A lysine on one of the target's helices stands out at this site, offering both a hydrocarbon stem to pack against and a charged tip for hydrogen bonds. The target is the response regulatory domain of the serine/threonine-protein kinase ppk18 from Schizosaccharomyces pombe.

Target sequence: KALICVSKLNLFSELIKLLKSYKFQVSIVTDEDKMLRTLMADEKFSIIFLQLDLTRVSGVSILKIVRSSNCANRNTPAIALTPTRIDINAAIPRMFDGRLYLPINAFLLRGYIARLC

Starting 64-residue minibinder: NKEHSIAGHFITVMRELAQESPQRARLARWIYDGDDEPLTGAEKVALERMLAEVRRRAAERLAQ

The two are predicted to dock like this:
Amino acid sequence: KALICVSKLNLFSELIKLLKSYKFQVSIVTDEDKMLRTLMADEKFSIIFLQLDLTRVSGVSILKIVRSSNCANRNTPAIALTPTRIDINAAIPRMFDGRLYLPINAFLLRGYIARLC
Amino acid sequence: NKEHSIAGHFITVMRELAQESPQRARLARWIYDGDDEPLTGAEKVALERMLAEVRRRAAERLAQ
């Protein structure tokens, strides 16, 4: 079961399609207030895809809270989503297990799934 | 615009608790300001307690 936390769903339709083709059950949250609530609840996901550049809160801040809380997803693998390639800052944010940018690289996604799931 | 959700109250309570001590202010900055410095073991325990209290107070406000 995969969770996708993004502000604009239509930009990430390829990610959804690929995950479904890999037989994941996909849950999607677009409401920034609900993202934290969902991650802090009792439902554990196998992997999280979390947009970094949200409007009200940073994806990094969300993950810091989850990783610092006593919740089911405290240790769930998390992949950062950025809409553009960040050549200026090639490093993955320290808290995240991987990074994807648009357009979604299916080989990179498959590699994350194989290694982290 | 109303901030009546649990997440909205979470942010408000977080700000309030940050004002109660220098340690809580430091922990709030670590969450929100992109601080990459690792927390000490004591700071991690304090942050977990702080976040639990934030959740508790936010839930109380939502119920009112």
């Amino acid at each position: 079961k995969a969770l996708i936390c993004v502000s604009k769903l239509n930009l990430f339709s390829e990610l959804i399609k690929l995950l479904k083709s890999y037989k994941f059950q996909v849950s999607i949250v677009t409401d920034e207030d609900k993202m934290l609530r969902t991650l802090m609840a009792d439902e554990k996901f196998s992997i999280i895809f979390l947009q970094l550049d949200l409007t009200r809160v940073s994806g990094v801040s969300i993950l810091k809270i989850v990783r610092s809380s006593n919740c089911a997803n405290r240790n769930t693998p998390a992949i950062a989503l950025t809409p553009t390639r960040i050549d200026i800052n090639a490093a993955i944010p320290r808290m995240f297990d991987g990074r994807l940018y648009l357009p979604i690289n299916a080989f990179l996604l498959r590699g994350y799934i194989a290694r982290l799931c | 615009n109303k901030e009546h959700s649990i997440a909205g109250h979470f942010i408000t309570v977080m700000r309030e608790l940050a004002q109660e001590s220098p340690q809580r202010a430091r922990l709030a900055r670590w969450i929100y300001d992109g601080d990459d410095e690792p927390l000490t073991g004591a700071e991690k325990v304090a942050l977990e307690r702080m976040l639990a209290e934030v959740r508790r107070r936010a839930a109380e406000r939502l119920a009112q």

All structures here are modelled, and every effect on binding is predicted from them, not measured.

That lysine, target Lys64, meets the binder's second helix and the loop after it. The binder's first helix lies against target Asp33, Arg37 and Ile65, and its third reaches Met40, Ile65, Ser68 and Arg74. Each mutant is made from, and compared with, the best design so far.

Problem 1. Binder Glu48, in the third helix, forms a salt bridge with target Arg74. What does E48Y do?

Solution. The mutant underperforms badly in silico and is set aside. It has no reliable modelled pose, plausibly because neutral tyrosine cannot replace the charge pairing.

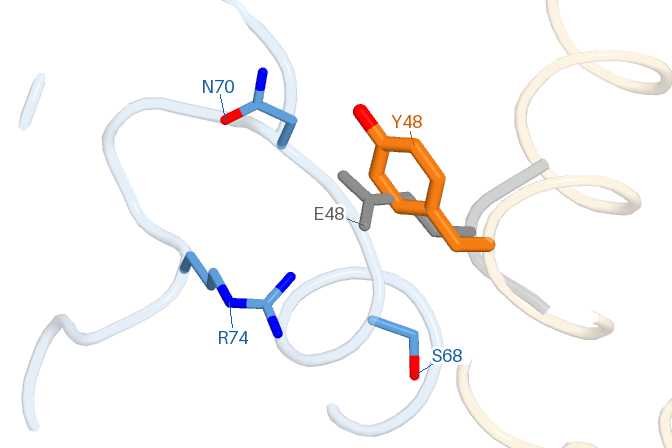
E48Y, with the old side chain gray, the new one orange, and target Ser68, Asn70 and Arg74 blue. These views use one predicted model apiece and draw its polar contacts as dashes; some don't hold up in repeat predictions, and the text doesn't count them.

Problem 2. Binder Ala7, in the first helix, rests against target Asp33. How does A7L fare?

Solution. It outperforms the start in silico and is carried forward. Leu7 touches target Glu32, Asp33, Arg56 and Val57, and its backbone hydrogen-bonds to Asp33. Binder Ser5 now reaches Arg56, and Ile6 reaches Asp33. The longer side chain probably fills space that alanine leaves empty.

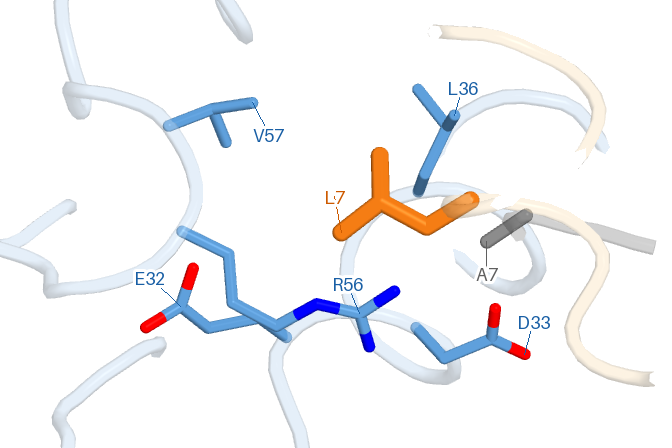
A7L among target Glu32, Asp33, Leu36, Arg56 and Val57.

Problem 3. Binder Ser5, just before the first helix, hydrogen-bonds to target Arg56. What follows from S5T?

Solution. This mutant outperforms in silico and becomes the best design so far. Thr5 keeps the bond and also leans on target Asp33, while the backbone of binder Lys2 bonds to Arg56. Threonine's extra methyl likely adds packing without sacrificing the hydroxyl.

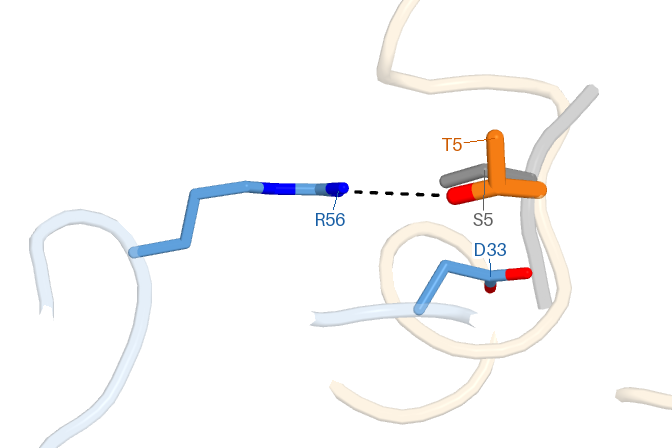
S5T beside target Asp33 and Arg56.

Problem 4. Binder Trp30, in the second helix, touches target Lys64 and Met95, and its backbone bonds to Lys64. Does W30Y matter?

Solution. The two designs are about level in silico, so tryptophan stays. Tyr30 loses Met95 but keeps both Lys64 interactions, suggesting that a smaller ring suffices.

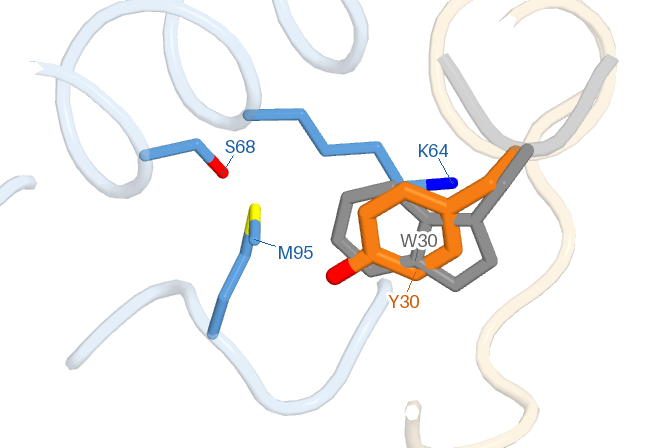
W30Y near target Lys64, Ser68 and Met95.

Problem 5. Binder Ile31, in the second helix, sits against target Lys64 and Ile65, with its backbone bonded to Ser61. What happens with I31S?

Solution. It underperforms by a wide margin in silico and is dropped. The binder can no longer be placed with confidence. Small, polar serine probably removes nonpolar packing that anchors this helix.

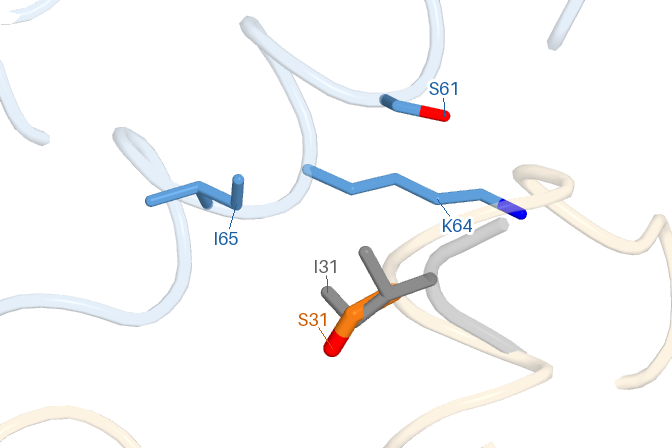
I31S laid onto the earlier design's pose, with target Ser61, Lys64 and Ile65.

Problem 6. Binder Ile6, in the first helix, contacts target Asp33 and Arg37, and its backbone bonds to Asp33. How does I6F compare?

Solution. In silico it greatly outperforms the best design so far, and it is kept. Phe6 retains the backbone bond and lies against target Leu36 and Arg37, while binder Glu3 gains a salt bridge to Arg56. The ring likely covers the leucine and the arginine's stem better than isoleucine can.

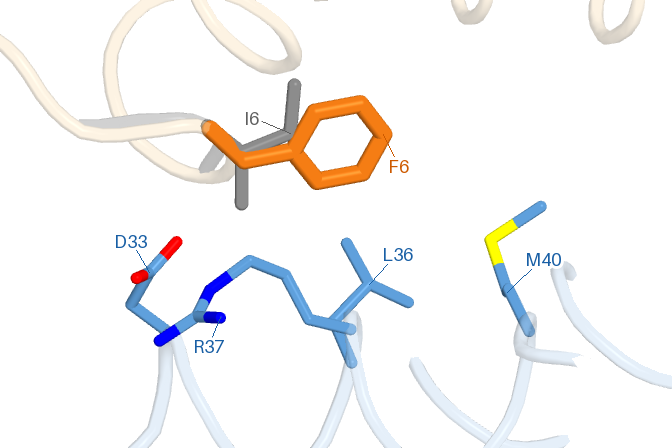
I6F with target Asp33, Leu36, Arg37 and Met40.

Problem 7. Binder Glu3, in the opening loop, now pairs with target Arg56. What does E3S do?

Solution. Little changes in silico, and glutamate stays. Ser3 makes no lasting target contact, so the salt bridge appears dispensable, perhaps because water competes for these charges.

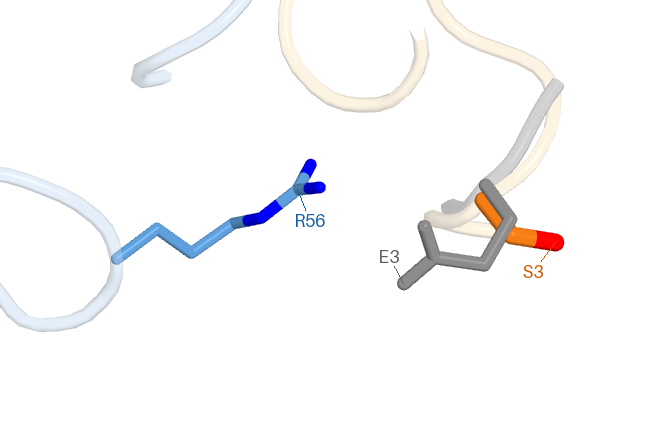
E3S near target Arg56.

Problem 8. Binder Phe6 covers target Leu36 and Arg37 and bonds through its backbone to Asp33. What comes of F6S?

Solution. The mutant underperforms severely in silico and is discarded. Ser6 only grazes Asp33. Binder Gly8 gains a backbone bond to Asp33, but Lys2, Glu3 and Thr5 lose contacts, suggesting that the ring also steadies the neighbouring loop.

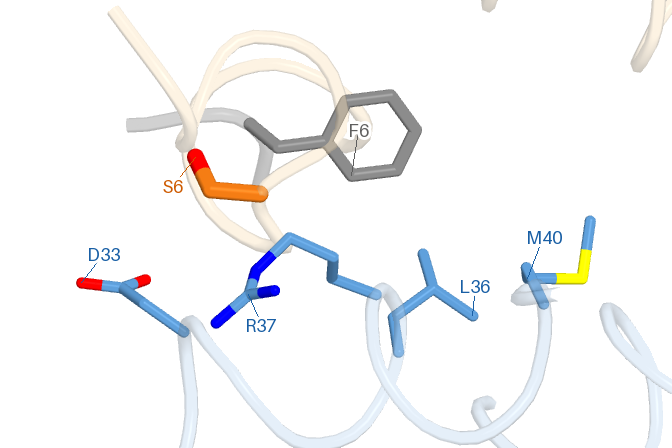
F6S with target Asp33, Leu36, Arg37 and Met40.

Problem 9. Binder Leu47, in the third helix, rests on target Ser68. How does L47F fare?

Solution. It underperforms heavily in silico, so leucine stays. Phe47 still touches Ser68, binder Asp36 gains a salt bridge to target Arg94, and binder Leu7 loses target Val57. These modest changes do not explain so large a drop, though the ring may be too bulky.

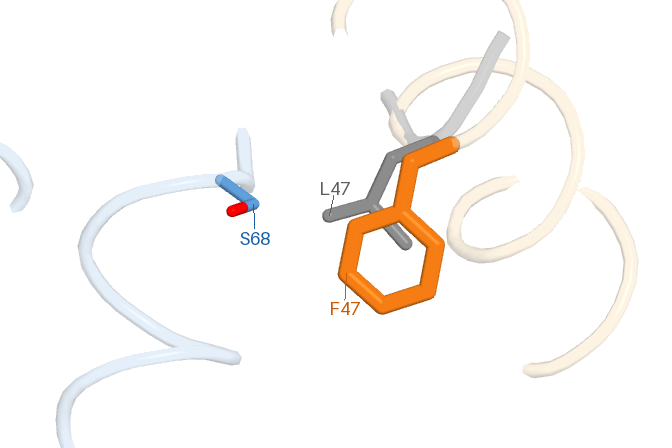
L47F beside target Ser68.

Problem 10. Binder Gly8, in the first helix, only brushes target Arg56. What does G8T change?

Solution. The result in silico is a near tie, and glycine remains. Thr8 hydrogen-bonds to Arg56 as binder Lys2 loses its bond there, so one interaction may simply replace another.

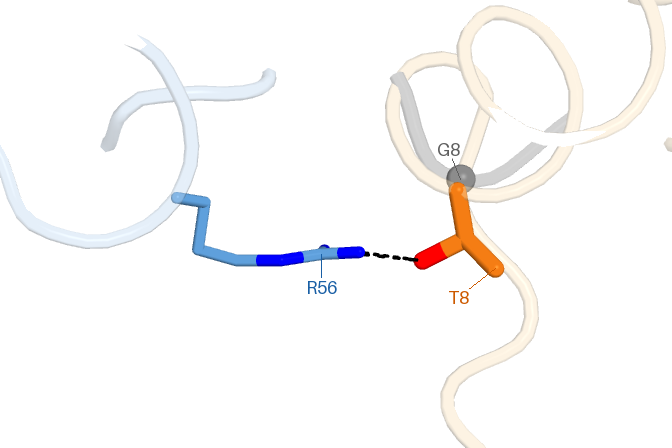
G8T beside target Arg56.

Problem 11. Binder Trp30 still packs against and bonds to target Lys64, but no longer touches Met95. With binder Phe6 present, what does W30Y do?

Solution. It roughly matches the best design so far in silico and is not adopted. Tyr30 preserves both interactions, as one might expect when the hydrogen bond comes from the backbone and either ring can pack.

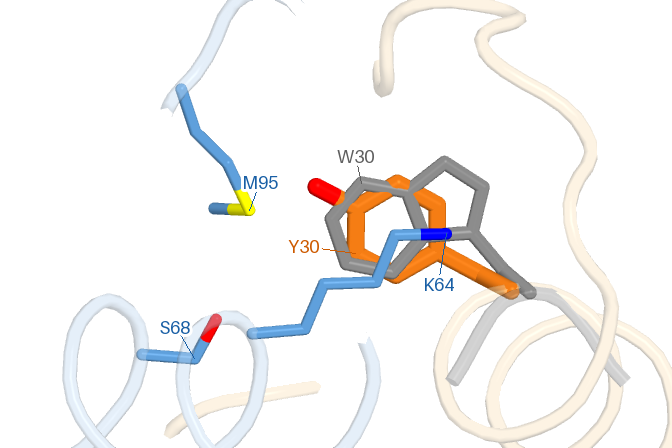
W30Y with target Lys64, Ser68 and Met95.

Problem 12. Binder Leu7 touches target Glu32, Asp33, Arg56 and Val57, with a backbone bond to Asp33. What follows from L7P?

Solution. This substitution underperforms sharply in silico and is rejected. Pro7 only packs against Asp33, and binder Lys2 and Phe6 also lose their backbone bonds. Proline lacks both an amide hydrogen and leucine's reach, which probably unseats the start of the helix.

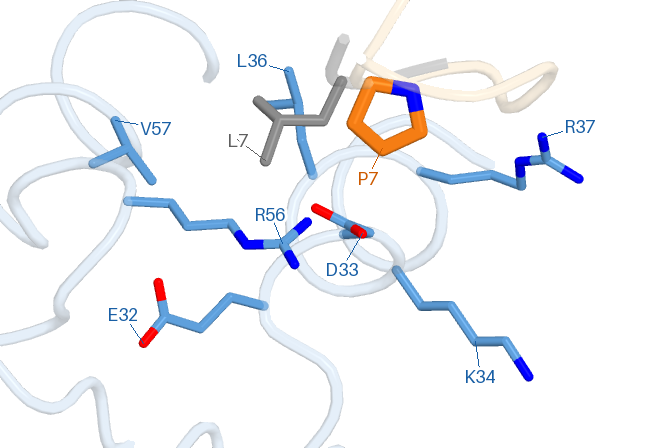
L7P among target Glu32, Asp33, Lys34, Leu36, Arg37, Arg56 and Val57.

Problem 13. Binder Glu3 forms a salt bridge with target Arg56. What happens when E3R reverses its charge?

Solution. Performance in silico is essentially unchanged, and glutamate is retained. Arg3 finds no stable partner on the target, and the loop presumably lets it avoid the like charge.

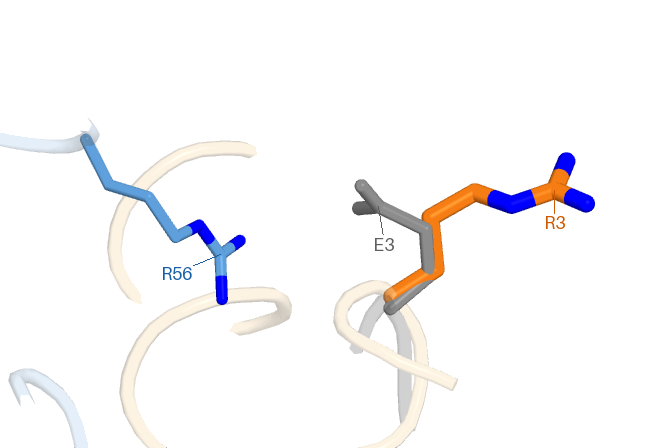
E3R near target Arg56.

Problem 14. Binder Asp36, in the loop after the second helix, skims target Pro93 and Arg94. How does D36E compare?

Solution. It comes out about even in silico, so aspartate stays. The longer Glu36 packs against Pro93 and bonds to the Arg94 backbone, but restraining a flexible side chain may offset the gain.

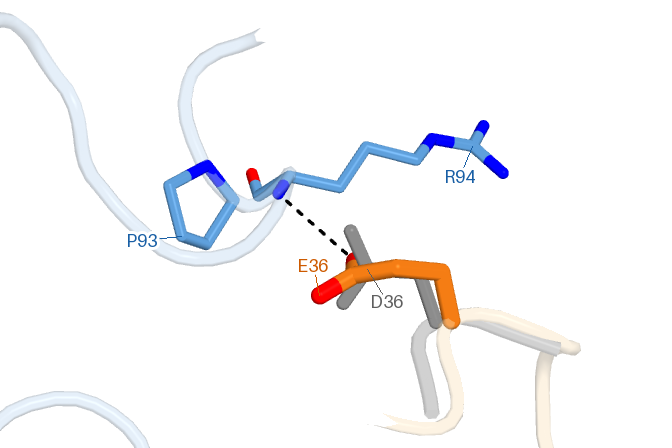
D36E beside target Pro93 and Arg94.

Problem 15. Binder Leu47 lies against target Ser68. What does L47E do?

Solution. In silico the mutant underperforms by a large margin and is set aside. Glu47 forms a salt bridge with target Lys64, and the pose shifts. Binder Phe6 leaves target Asp33 and Arg37 for Ile65. The new charge pair may pull the binder out of its better seating.

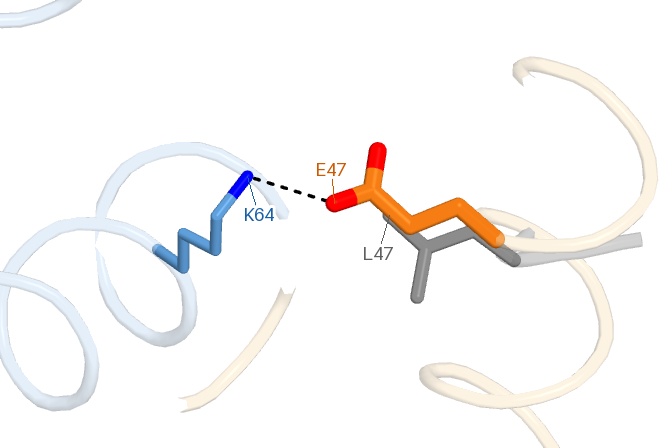
L47E with target Lys64, the old binder laid onto the new pose.

Problem 16. Binder Ala46, in the third helix, has no persistent target contact. What comes of A46E?

Solution. It performs on a par in silico, and alanine remains. Glu46 also stays clear of the target, probably facing solvent. Binder Asp36 gains a salt bridge to target Arg94 without evident benefit.

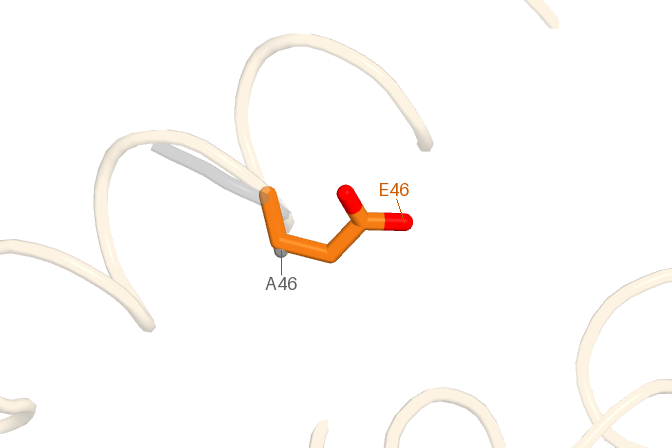
A46E, with no target residue close enough to draw.

Problem 17. Binder Ile11, in the first helix, lightly touches target Arg56. How does I11F fare?

Solution. It neither outperforms nor underperforms in silico, so isoleucine stays. Phe11 packs against target Val57 and Ile65, while binder Thr5, Leu7 and Phe10 gain contacts with target Arg56, Leu36 and Met40, respectively. The contacts do not explain the flat result.

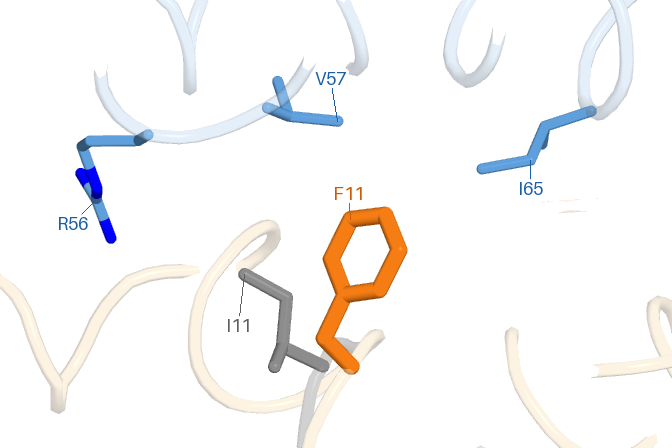
I11F with target Arg56, Val57 and Ile65.

Problem 18. Binder Phe6 rests on target Leu36 and Arg37, its backbone bonded to Asp33. What does F6V do?

Solution. The mutant greatly underperforms in silico and is dropped. Val6 scarcely reaches Asp33, binder Glu3 loses its salt bridge, and binder Arg55 loses its bond to the backbone of target Met40. Nonpolar character without enough size seems insufficient here.

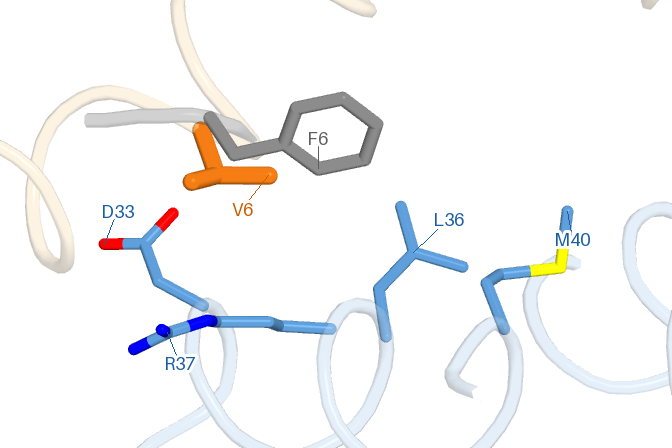
F6V with target Asp33, Leu36, Arg37 and Met40.

The best design overall carries S5T, I6F and A7L. It far outperforms the start in silico, and its interface is predicted with confidence.

Final sequence: NKEHTFLGHFITVMRELAQESPQRARLARWIYDGDDEPLTGAEKVALERMLAEVRRRAAERLAQ

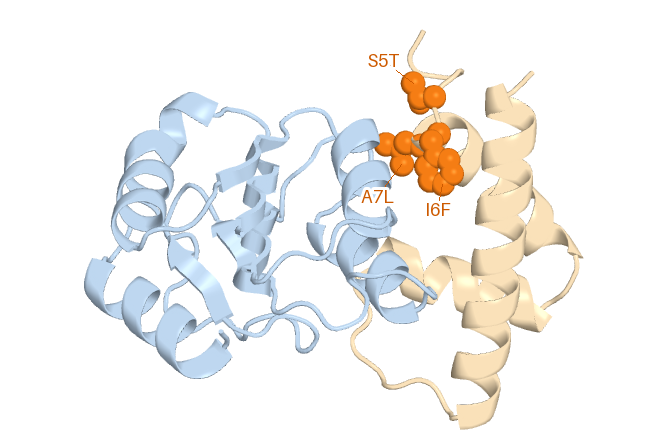
The whole final complex, with the target pale blue, the binder pale orange and side chains that differ from the start as orange spheres.

The predictions favor a binder whose first helix begins snugly against the target. That means a large aromatic at binder position 6 over target Leu36 and Arg37, leucine at 7 reaching Arg56 and Val57, and threonine at 5 against Asp33, with the backbone at 6 and 7 free to bond to Asp33. They also favor keeping nonpolar Ile31 against target Lys64 and Ile65, Leu47 against Ser68, and acidic Glu48 opposite Arg74.

Either tryptophan or tyrosine serves at binder position 30, and the substitutions tried at 3, 8, 11, 36 and 46 make little predicted difference, even when they add contacts. The predictions argue against small side chains at 6, proline at 7, serine at 31, phenylalanine or glutamate at 47, and tyrosine at 48.